# Designing a minibinder against a Piloderma croceum protein

The target is a Cyanovirin-N domain-containing protein from Piloderma croceum.

Target sequence: MKSTSIFVAVGLAFCQLAAAAPKASSANSIDIQWWTQTNFTGSTDSGDAMPGKCYSLRNPFRDTVQSLQVDSESTCLFFILDACVGQSLFLNGSMEVLPSPFPNNTLSYMCADDTSD

Starting binder: SNWHYIMSGQFQKRFEEFKKEYLKKAGIDEIEDEDEEDELMAEFMREFIKEVKKKVKELEEKEKLLQ

The two are predicted to dock like this:
């Protein structure tokens, strides 16, 4: 799956004109991209994370990630153990070199939209 | 803003405490709907991230003053 966002809408499903649209709840996915080498190089893949949901990295990206990109309006937690447990890295934005112990040691992640201001 | 923070293993414990308060207020013993639990986790994450960002900002300001 590519990093191109397919939807960014909050509110009513299906509605492009959304003018006076009735209130509907929908969750926007959060775009993440990871790389097997530093500085956004090497093999790469991306994911669409629903807020609050735990995801496992799939092979060949388990324990191989060395750089990350998180959507600038979101924060993700990256965990050294599967199922979003263990030590975590909170990241908003991009990181060319992961800090210890996360390089080649990340197995799961979870994200939320960042609405702080 | 491009920031990060590293946390030793207490995230799930903090969520369980937050969830316990939610269950108490809702008058239920457990959440059976996966989507409801995901939404609760997302709300917890937003509040926790706000707390972490404030802490990070405070540490950055303290470091500046110690220069």

Nothing here has been measured: every structure and every effect on binding is a model's prediction.

## Round 1

What does D38M, in the binder's second helix, do to the starting design?

Prediction: The modelled interaction gets stronger. Asp38 lies against the target's Lys53, while Met38 reaches Gly52 as well. A longer, nonpolar side chain may cover this loop better, enough to offset the lost salt bridge between binder Glu34 and target Lys53. This design becomes the running best.

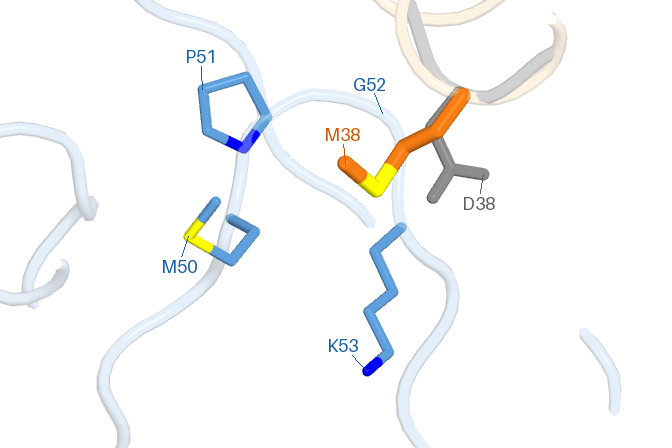
D38M, with the old side chain in gray, the new one in orange and the target's Met50, Pro51, Gly52 and Lys53 in blue. Only one of the repeated predictions is pictured each time, with dashes for its possible hydrogen bonds; the text goes by what most predictions agree on, which may be fewer bonds.

## Round 2

How does E60K, a charge reversal late in the same helix, fare?

Prediction: It ranks far lower and is dropped. Neither Glu60 nor Lys60 has a lasting contact with the target. Binder Phe11 leaves the target's Leu77, Phe79 and Met110, so the effect may be indirect.

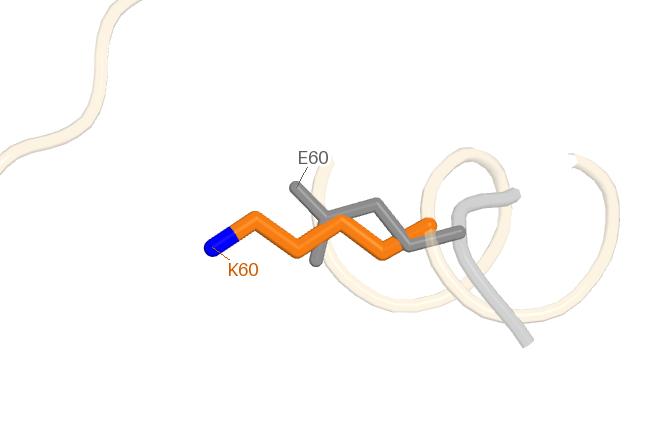
E60K, with no target residue near enough to draw.

## Round 3

What follows from W3Y in the binder's strand?

Prediction: Predicted binding is weaker, so Trp3 stays. Tryptophan rests against the target's Thr75, Phe90 and Asn92. Tyrosine keeps the last two and the backbone hydrogen bond to Asn92, and forms hydrogen bonds with Thr75 and Asp114. Binder Phe11 again loses its partners, and the new bonds bring no net gain in this setting.

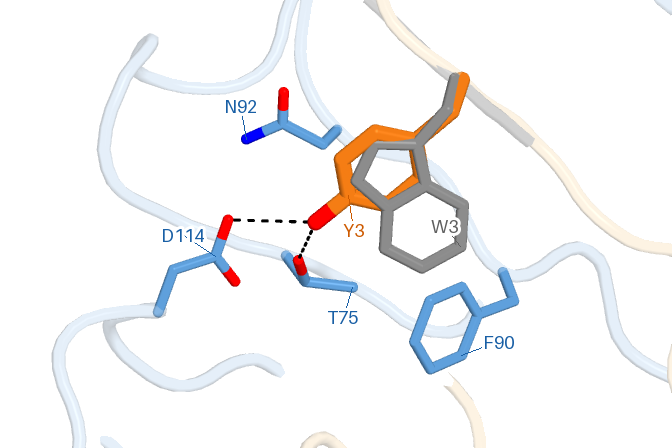
W3Y beside the target's Thr75, Phe90, Asn92 and Asp114.

## Round 4

Does Y22I, in the binder's first helix, make a difference?

Prediction: The ranking is about the same, and the replacement is not kept. Neither side chain steadily touches the target. Binder Phe11 disengages here too, while Met7 takes up target Leu77 and Phe15 meets both Leu77 and Phe79. Losing Phe11's contacts therefore does not always carry a penalty.

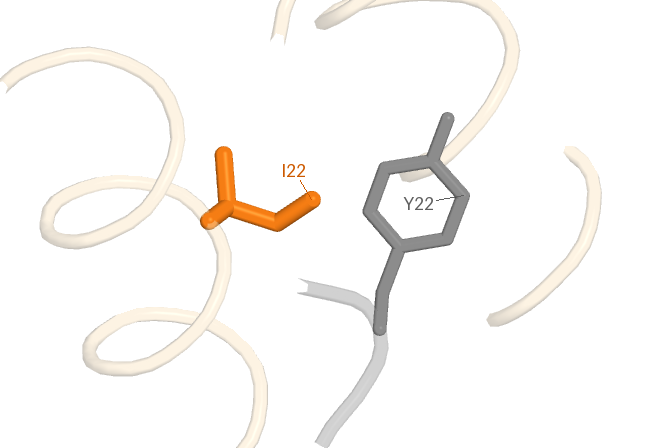
Y22I, with no target residue in drawing range.

## Round 5

What happens with K25E, further along that helix?

Prediction: Predicted binding is much weaker, and Lys25 stays. Neither residue holds a steady target contact. Binder Phe11 comes away and Phe15 meets target Leu77, much as in Round 4, so the contacts do not explain the size of the loss.

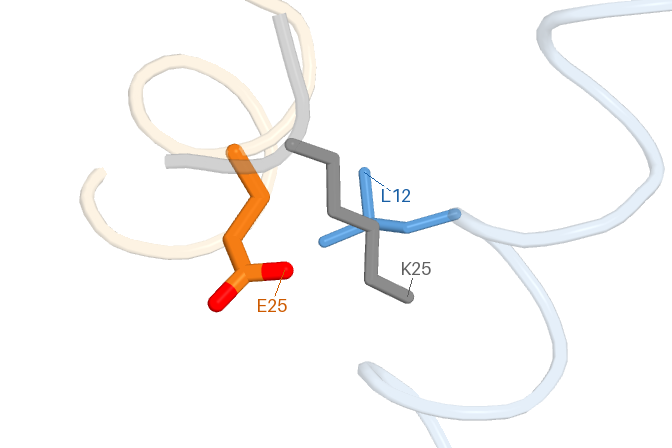
K25E with the target's Leu12.

## Round 6

How does K25H compare with the running best?

Prediction: It too ranks far lower and is discarded. His25 finds no lasting partner, and binder Phe11 again lets go. Both replacements remove a positive charge, which may matter to the binder's own fold.

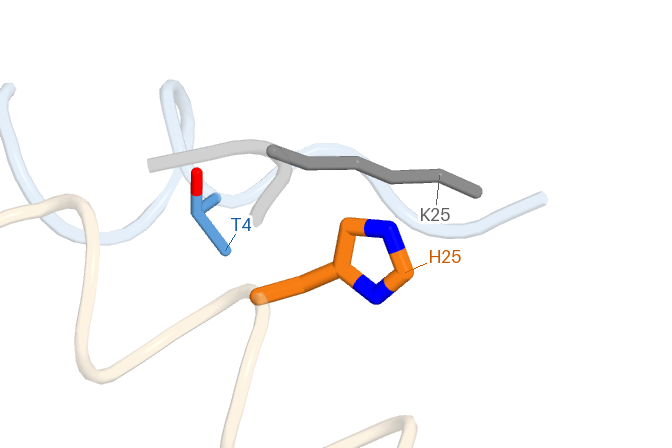
K25H with the target's Thr4.

## Round 7

What does M41S do in the binder's second helix?

Prediction: It is predicted to impair binding, so Met41 remains. Methionine spans the target's Gly52 and Met110, but serine reaches only Gly52. Binder Met38 also loses Gly52, and Met45 trades Cys111 for Gly52 and Leu77. The small polar side chain probably leaves this patch underfilled.

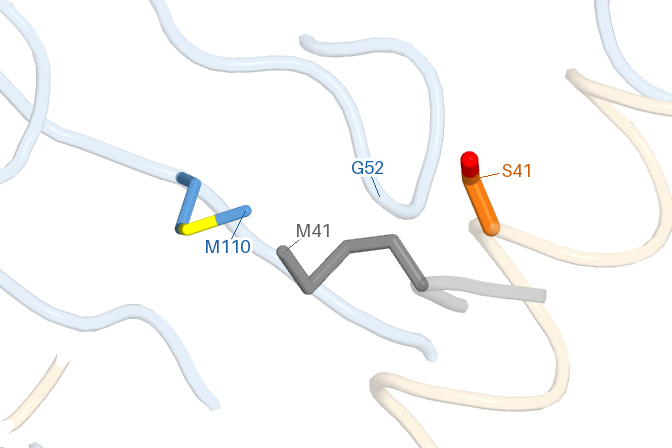
M41S beside the target's Gly52 and Met110.

## Round 8

How do F18M and M38N, one in each binder helix, fare together?

Prediction: The modelled interaction gets much weaker, and both are dropped. Position 18 has no steady target contact before or after. Asn38 only grazes the target's Pro51, Gly52 and Lys53, giving up methionine's hold on the last two, and binder Phe11 detaches. That fits a preference for methionine at 38, but neither replacement can be blamed alone.

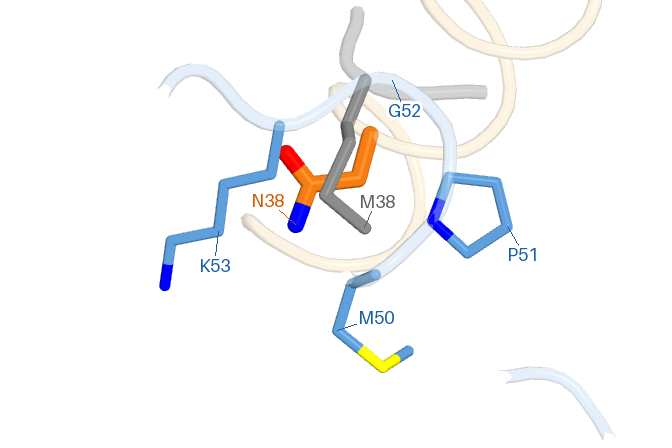
M38N beside the target's Met50, Pro51, Gly52 and Lys53.

## Round 9

What about M41I, which puts a branched side chain in the second helix?

Prediction: The design ranks far lower, and Met41 stays. Isoleucine touches the same target residues, Gly52 and Met110, so the contacts offer no explanation. Taken with the serine result, this suggests that methionine's length and flexibility matter beyond its nonpolar character.

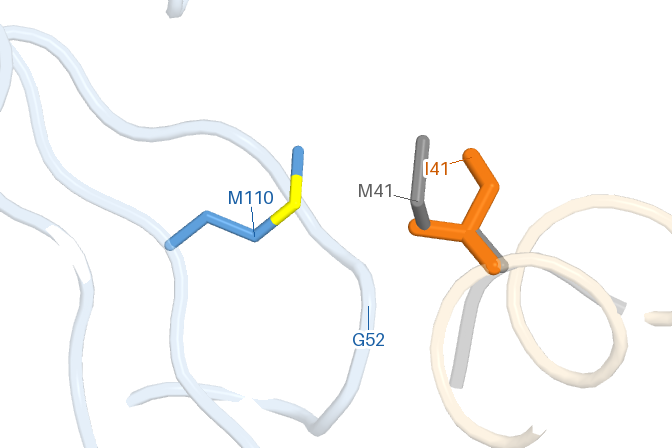
M41I beside the target's Gly52 and Met110.

## Round 10

What is the effect of W3S in the binder's strand?

Prediction: Predicted binding is far weaker, and serine is not kept. The backbone hydrogen bond to target Asn92 survives, but tryptophan's packing against Thr75, Phe90 and Asn92 disappears and the binder shifts. Backbone pairing alone seems too little to hold this end in place.

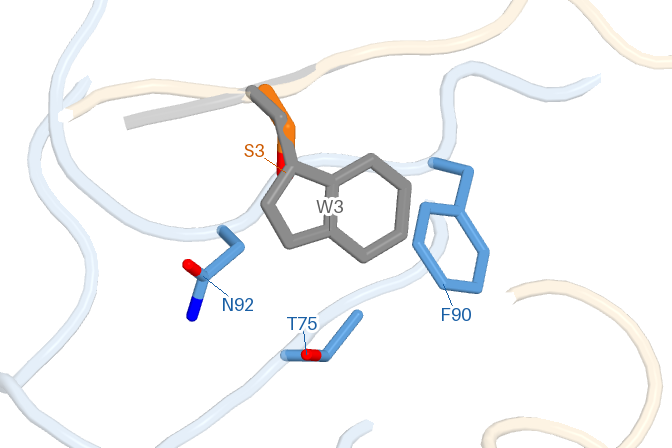
W3S with the target's Thr75, Phe90 and Asn92.

## Round 11

And W3F, at the same position?

Prediction: This also ranks far lower, leaving Trp3 in place. Phenylalanine keeps the target's Phe90 and Asn92 but misses Thr75; the pose moves and binder Phe11 loses its partners. Tryptophan and tyrosine both reach Thr75, which may be why they fare better than phenylalanine or serine.

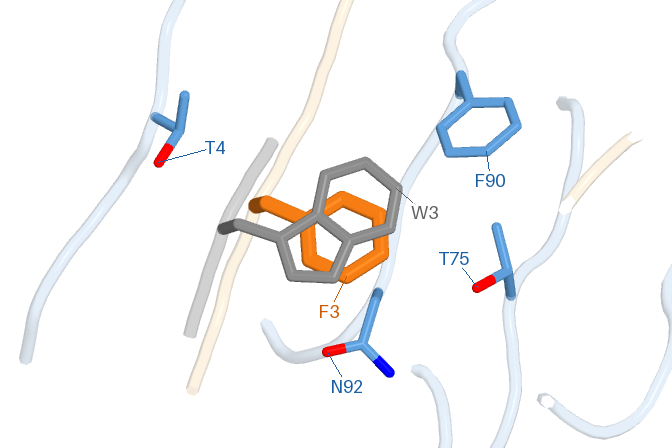
W3F with the target's Thr4, Thr75, Phe90 and Asn92.

## Round 12

What comes of pairing M41K with M45F in the binder's second helix?

Prediction: The pair is predicted to impair binding severely and is dropped. The two methionines cover the target's Gly52, Met110, Cys111 and Ala112, whereas the variant cannot be placed reliably, so its contacts are unknown. A buried charge or a bulky ring could each be responsible.

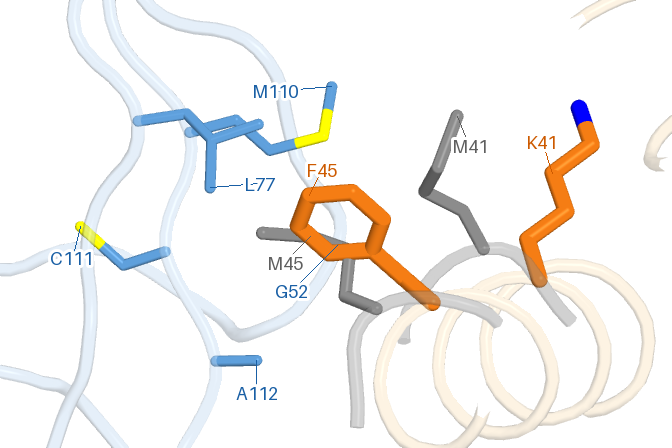
M41K and M45F laid onto the earlier pose, with the target's Gly52, Leu77, Met110, Cys111 and Ala112.

## Round 13

How does F11M, in the binder's first helix, turn out?

Prediction: The modelled interaction gets much weaker, so Phe11 stays. Its ring sits against the target's Leu77, Phe79 and Met110, while methionine makes no lasting contact. Binder Phe15 reaches Leu77, but Gln12 loses its hydrogen bond to the target's Cys84 backbone. This nonpolar patch appears to suit a broad aromatic ring.

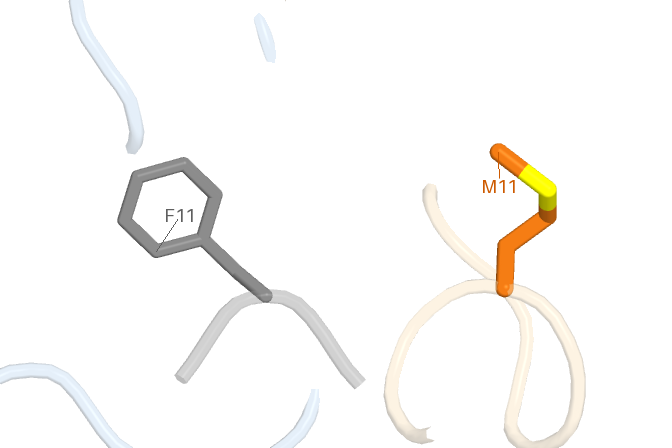
F11M, with no target residue close enough to show.

## Round 14

What do M7D and S8K, in the binder's strand and the loop after it, do together?

Prediction: They are predicted to improve binding, and both join Met38 in the running best. Like Met7, Asp7 pairs its backbone with target Ser88 and touches Phe90. Lys8 lies against target Gln87, which serine only brushes. Its longer reach may help, but neither replacement is tested alone.

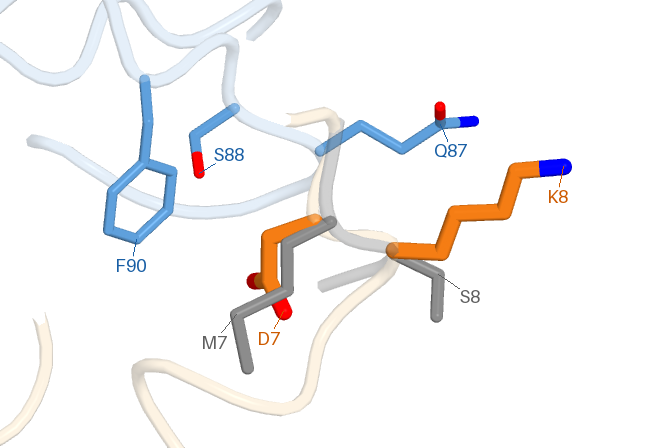
M7D and S8K with the target's Gln87, Ser88 and Phe90.

## Round 15

What does I6S do within the binder's strand?

Prediction: It ranks far lower, and Ile6 is retained. Isoleucine nestles against the target's Pro99 and Phe102, whereas serine only skims them and their neighbors. Binder Trp3 also loses its packing against Thr75 and Asn92, and His4 loses Leu89. A nonpolar anchor here probably steadies the whole strand.

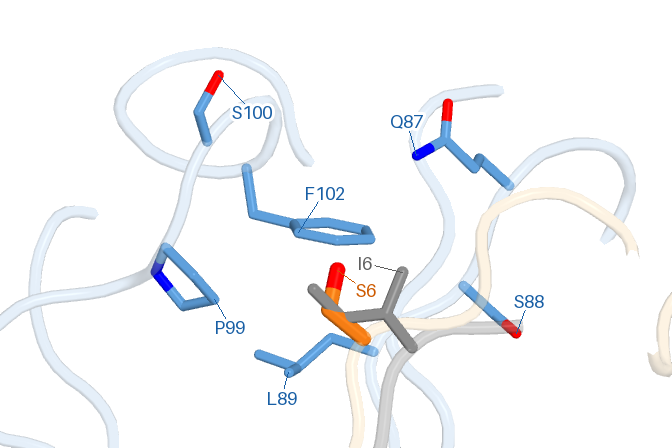
I6S among the target's Gln87, Ser88, Leu89, Pro99, Ser100 and Phe102.

## Round 16

How does H4Y, earlier in the strand, compare?

Prediction: Predicted binding is essentially unchanged, and His4 stays. Both rings touch the target's Leu89 and Met95, and tyrosine adds Pro99. Either ring seems adequate, and the extra contact brings no evident benefit.

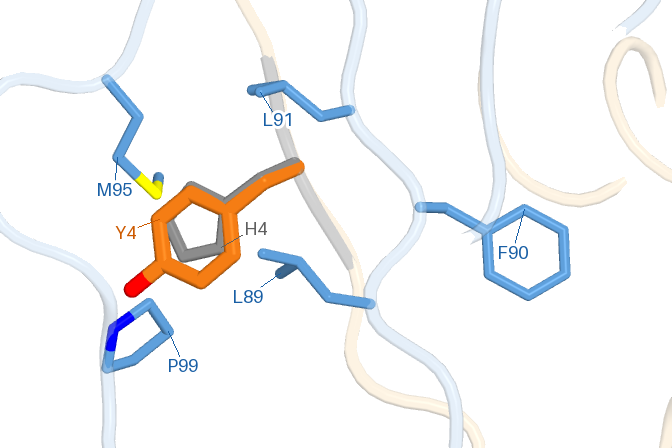
H4Y with the target's Leu89, Phe90, Leu91, Met95 and Pro99.

## Round 17

What follows from Y5M at the next strand position?

Prediction: The design ranks about level with the running best, which keeps Tyr5. Methionine preserves both the backbone hydrogen bond and the packing with target Phe90, and binder His4 picks up Leu91. An aromatic ring appears optional here.

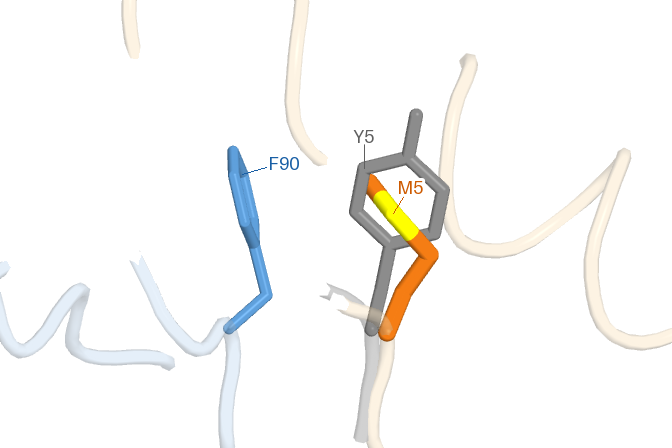
Y5M beside the target's Phe90.

## Round 18

How does W3Y fare now that the binder carries Asp7 and Lys8?

Prediction: Predicted binding is stronger, and Tyr3 enters the running best. It keeps tryptophan's packing against the target's Thr75 and Asn92 and the backbone bond to Asn92, and adds a hydrogen bond to Thr75. It gives up target Phe90, which binder Val52 now touches. Unlike in Round 3, Phe11 keeps its contacts. The replacements at 7 and 8 seem to change what tyrosine is worth.

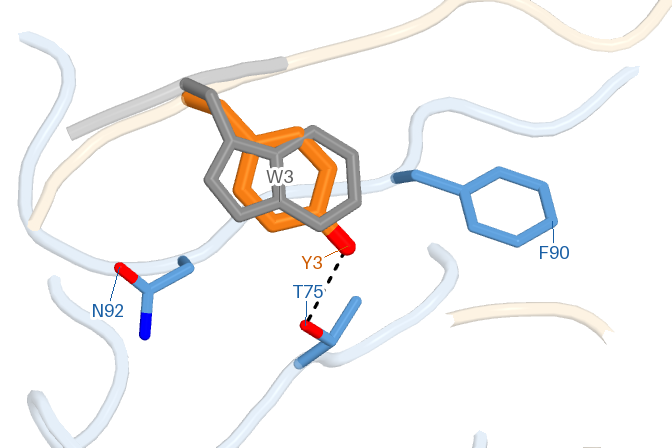
W3Y with the target's Thr75, Phe90 and Asn92.

## Round 19

What does K53N do in the binder's second helix?

Prediction: The modelled interaction gets far weaker, so the binder keeps Lys53. Lysine forms a salt bridge with target Asp114, while the shorter, neutral asparagine has no steady partner. Binder Tyr3 also loses both its hydrogen bond and its packing with target Thr75, suggesting that the bridge helps position the nearby strand.

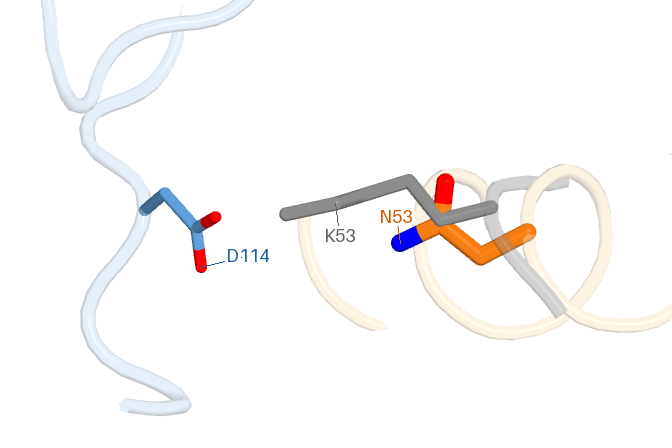
K53N with the target's Asp114.

## The resulting design

The best design overall comes from Round 18 and carries W3Y, M7D, S8K and D38M. It ranks far higher than the start, and its interface is predicted with confidence.

Final binder: SNYHYIDKGQFQKRFEEFKKEYLKKAGIDEIEDEDEEMELMAEFMREFIKEVKKKVKELEEKEKLLQ

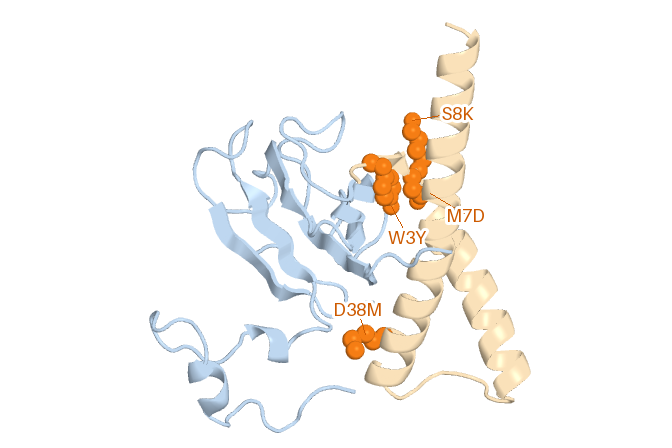
The final complex, with the target in pale blue, the binder in pale orange and the side chains that differ from the start as orange spheres.

## What this target wants

The predictions favor a binder strand whose positions 3, 5 and 7 pair through the backbone with the target's Asn92, Phe90 and Ser88. Position 3 does best with a ring that reaches target Thr75: tyrosine when Asp7 and Lys8 are present, tryptophan in the earlier setting. Position 6 favors a nonpolar side chain such as isoleucine against target Pro99 and Phe102. Position 4 accepts histidine or tyrosine, and position 5 tyrosine or methionine.

In the helices, the predictions favor Phe11 against the target's Leu77, Phe79 and Met110, and methionines at 38 and 41 over the target's Met50 to Lys53 loop and Met110. Binder Met45 extends this surface, though it is never replaced alone. Binder Lys53 supplies a positive charge for target Asp114; Arg46 and Lys50 form similar, untested bridges to Asp113 and Asp117.

The models disfavor serine at binder positions 3, 6 and 41, phenylalanine at 3, methionine at 11, isoleucine at 41 and asparagine at 53. They also counsel care away from the interface, since replacing Lys25 or Glu60 sharply weakens predicted binding although neither steadily touches the target.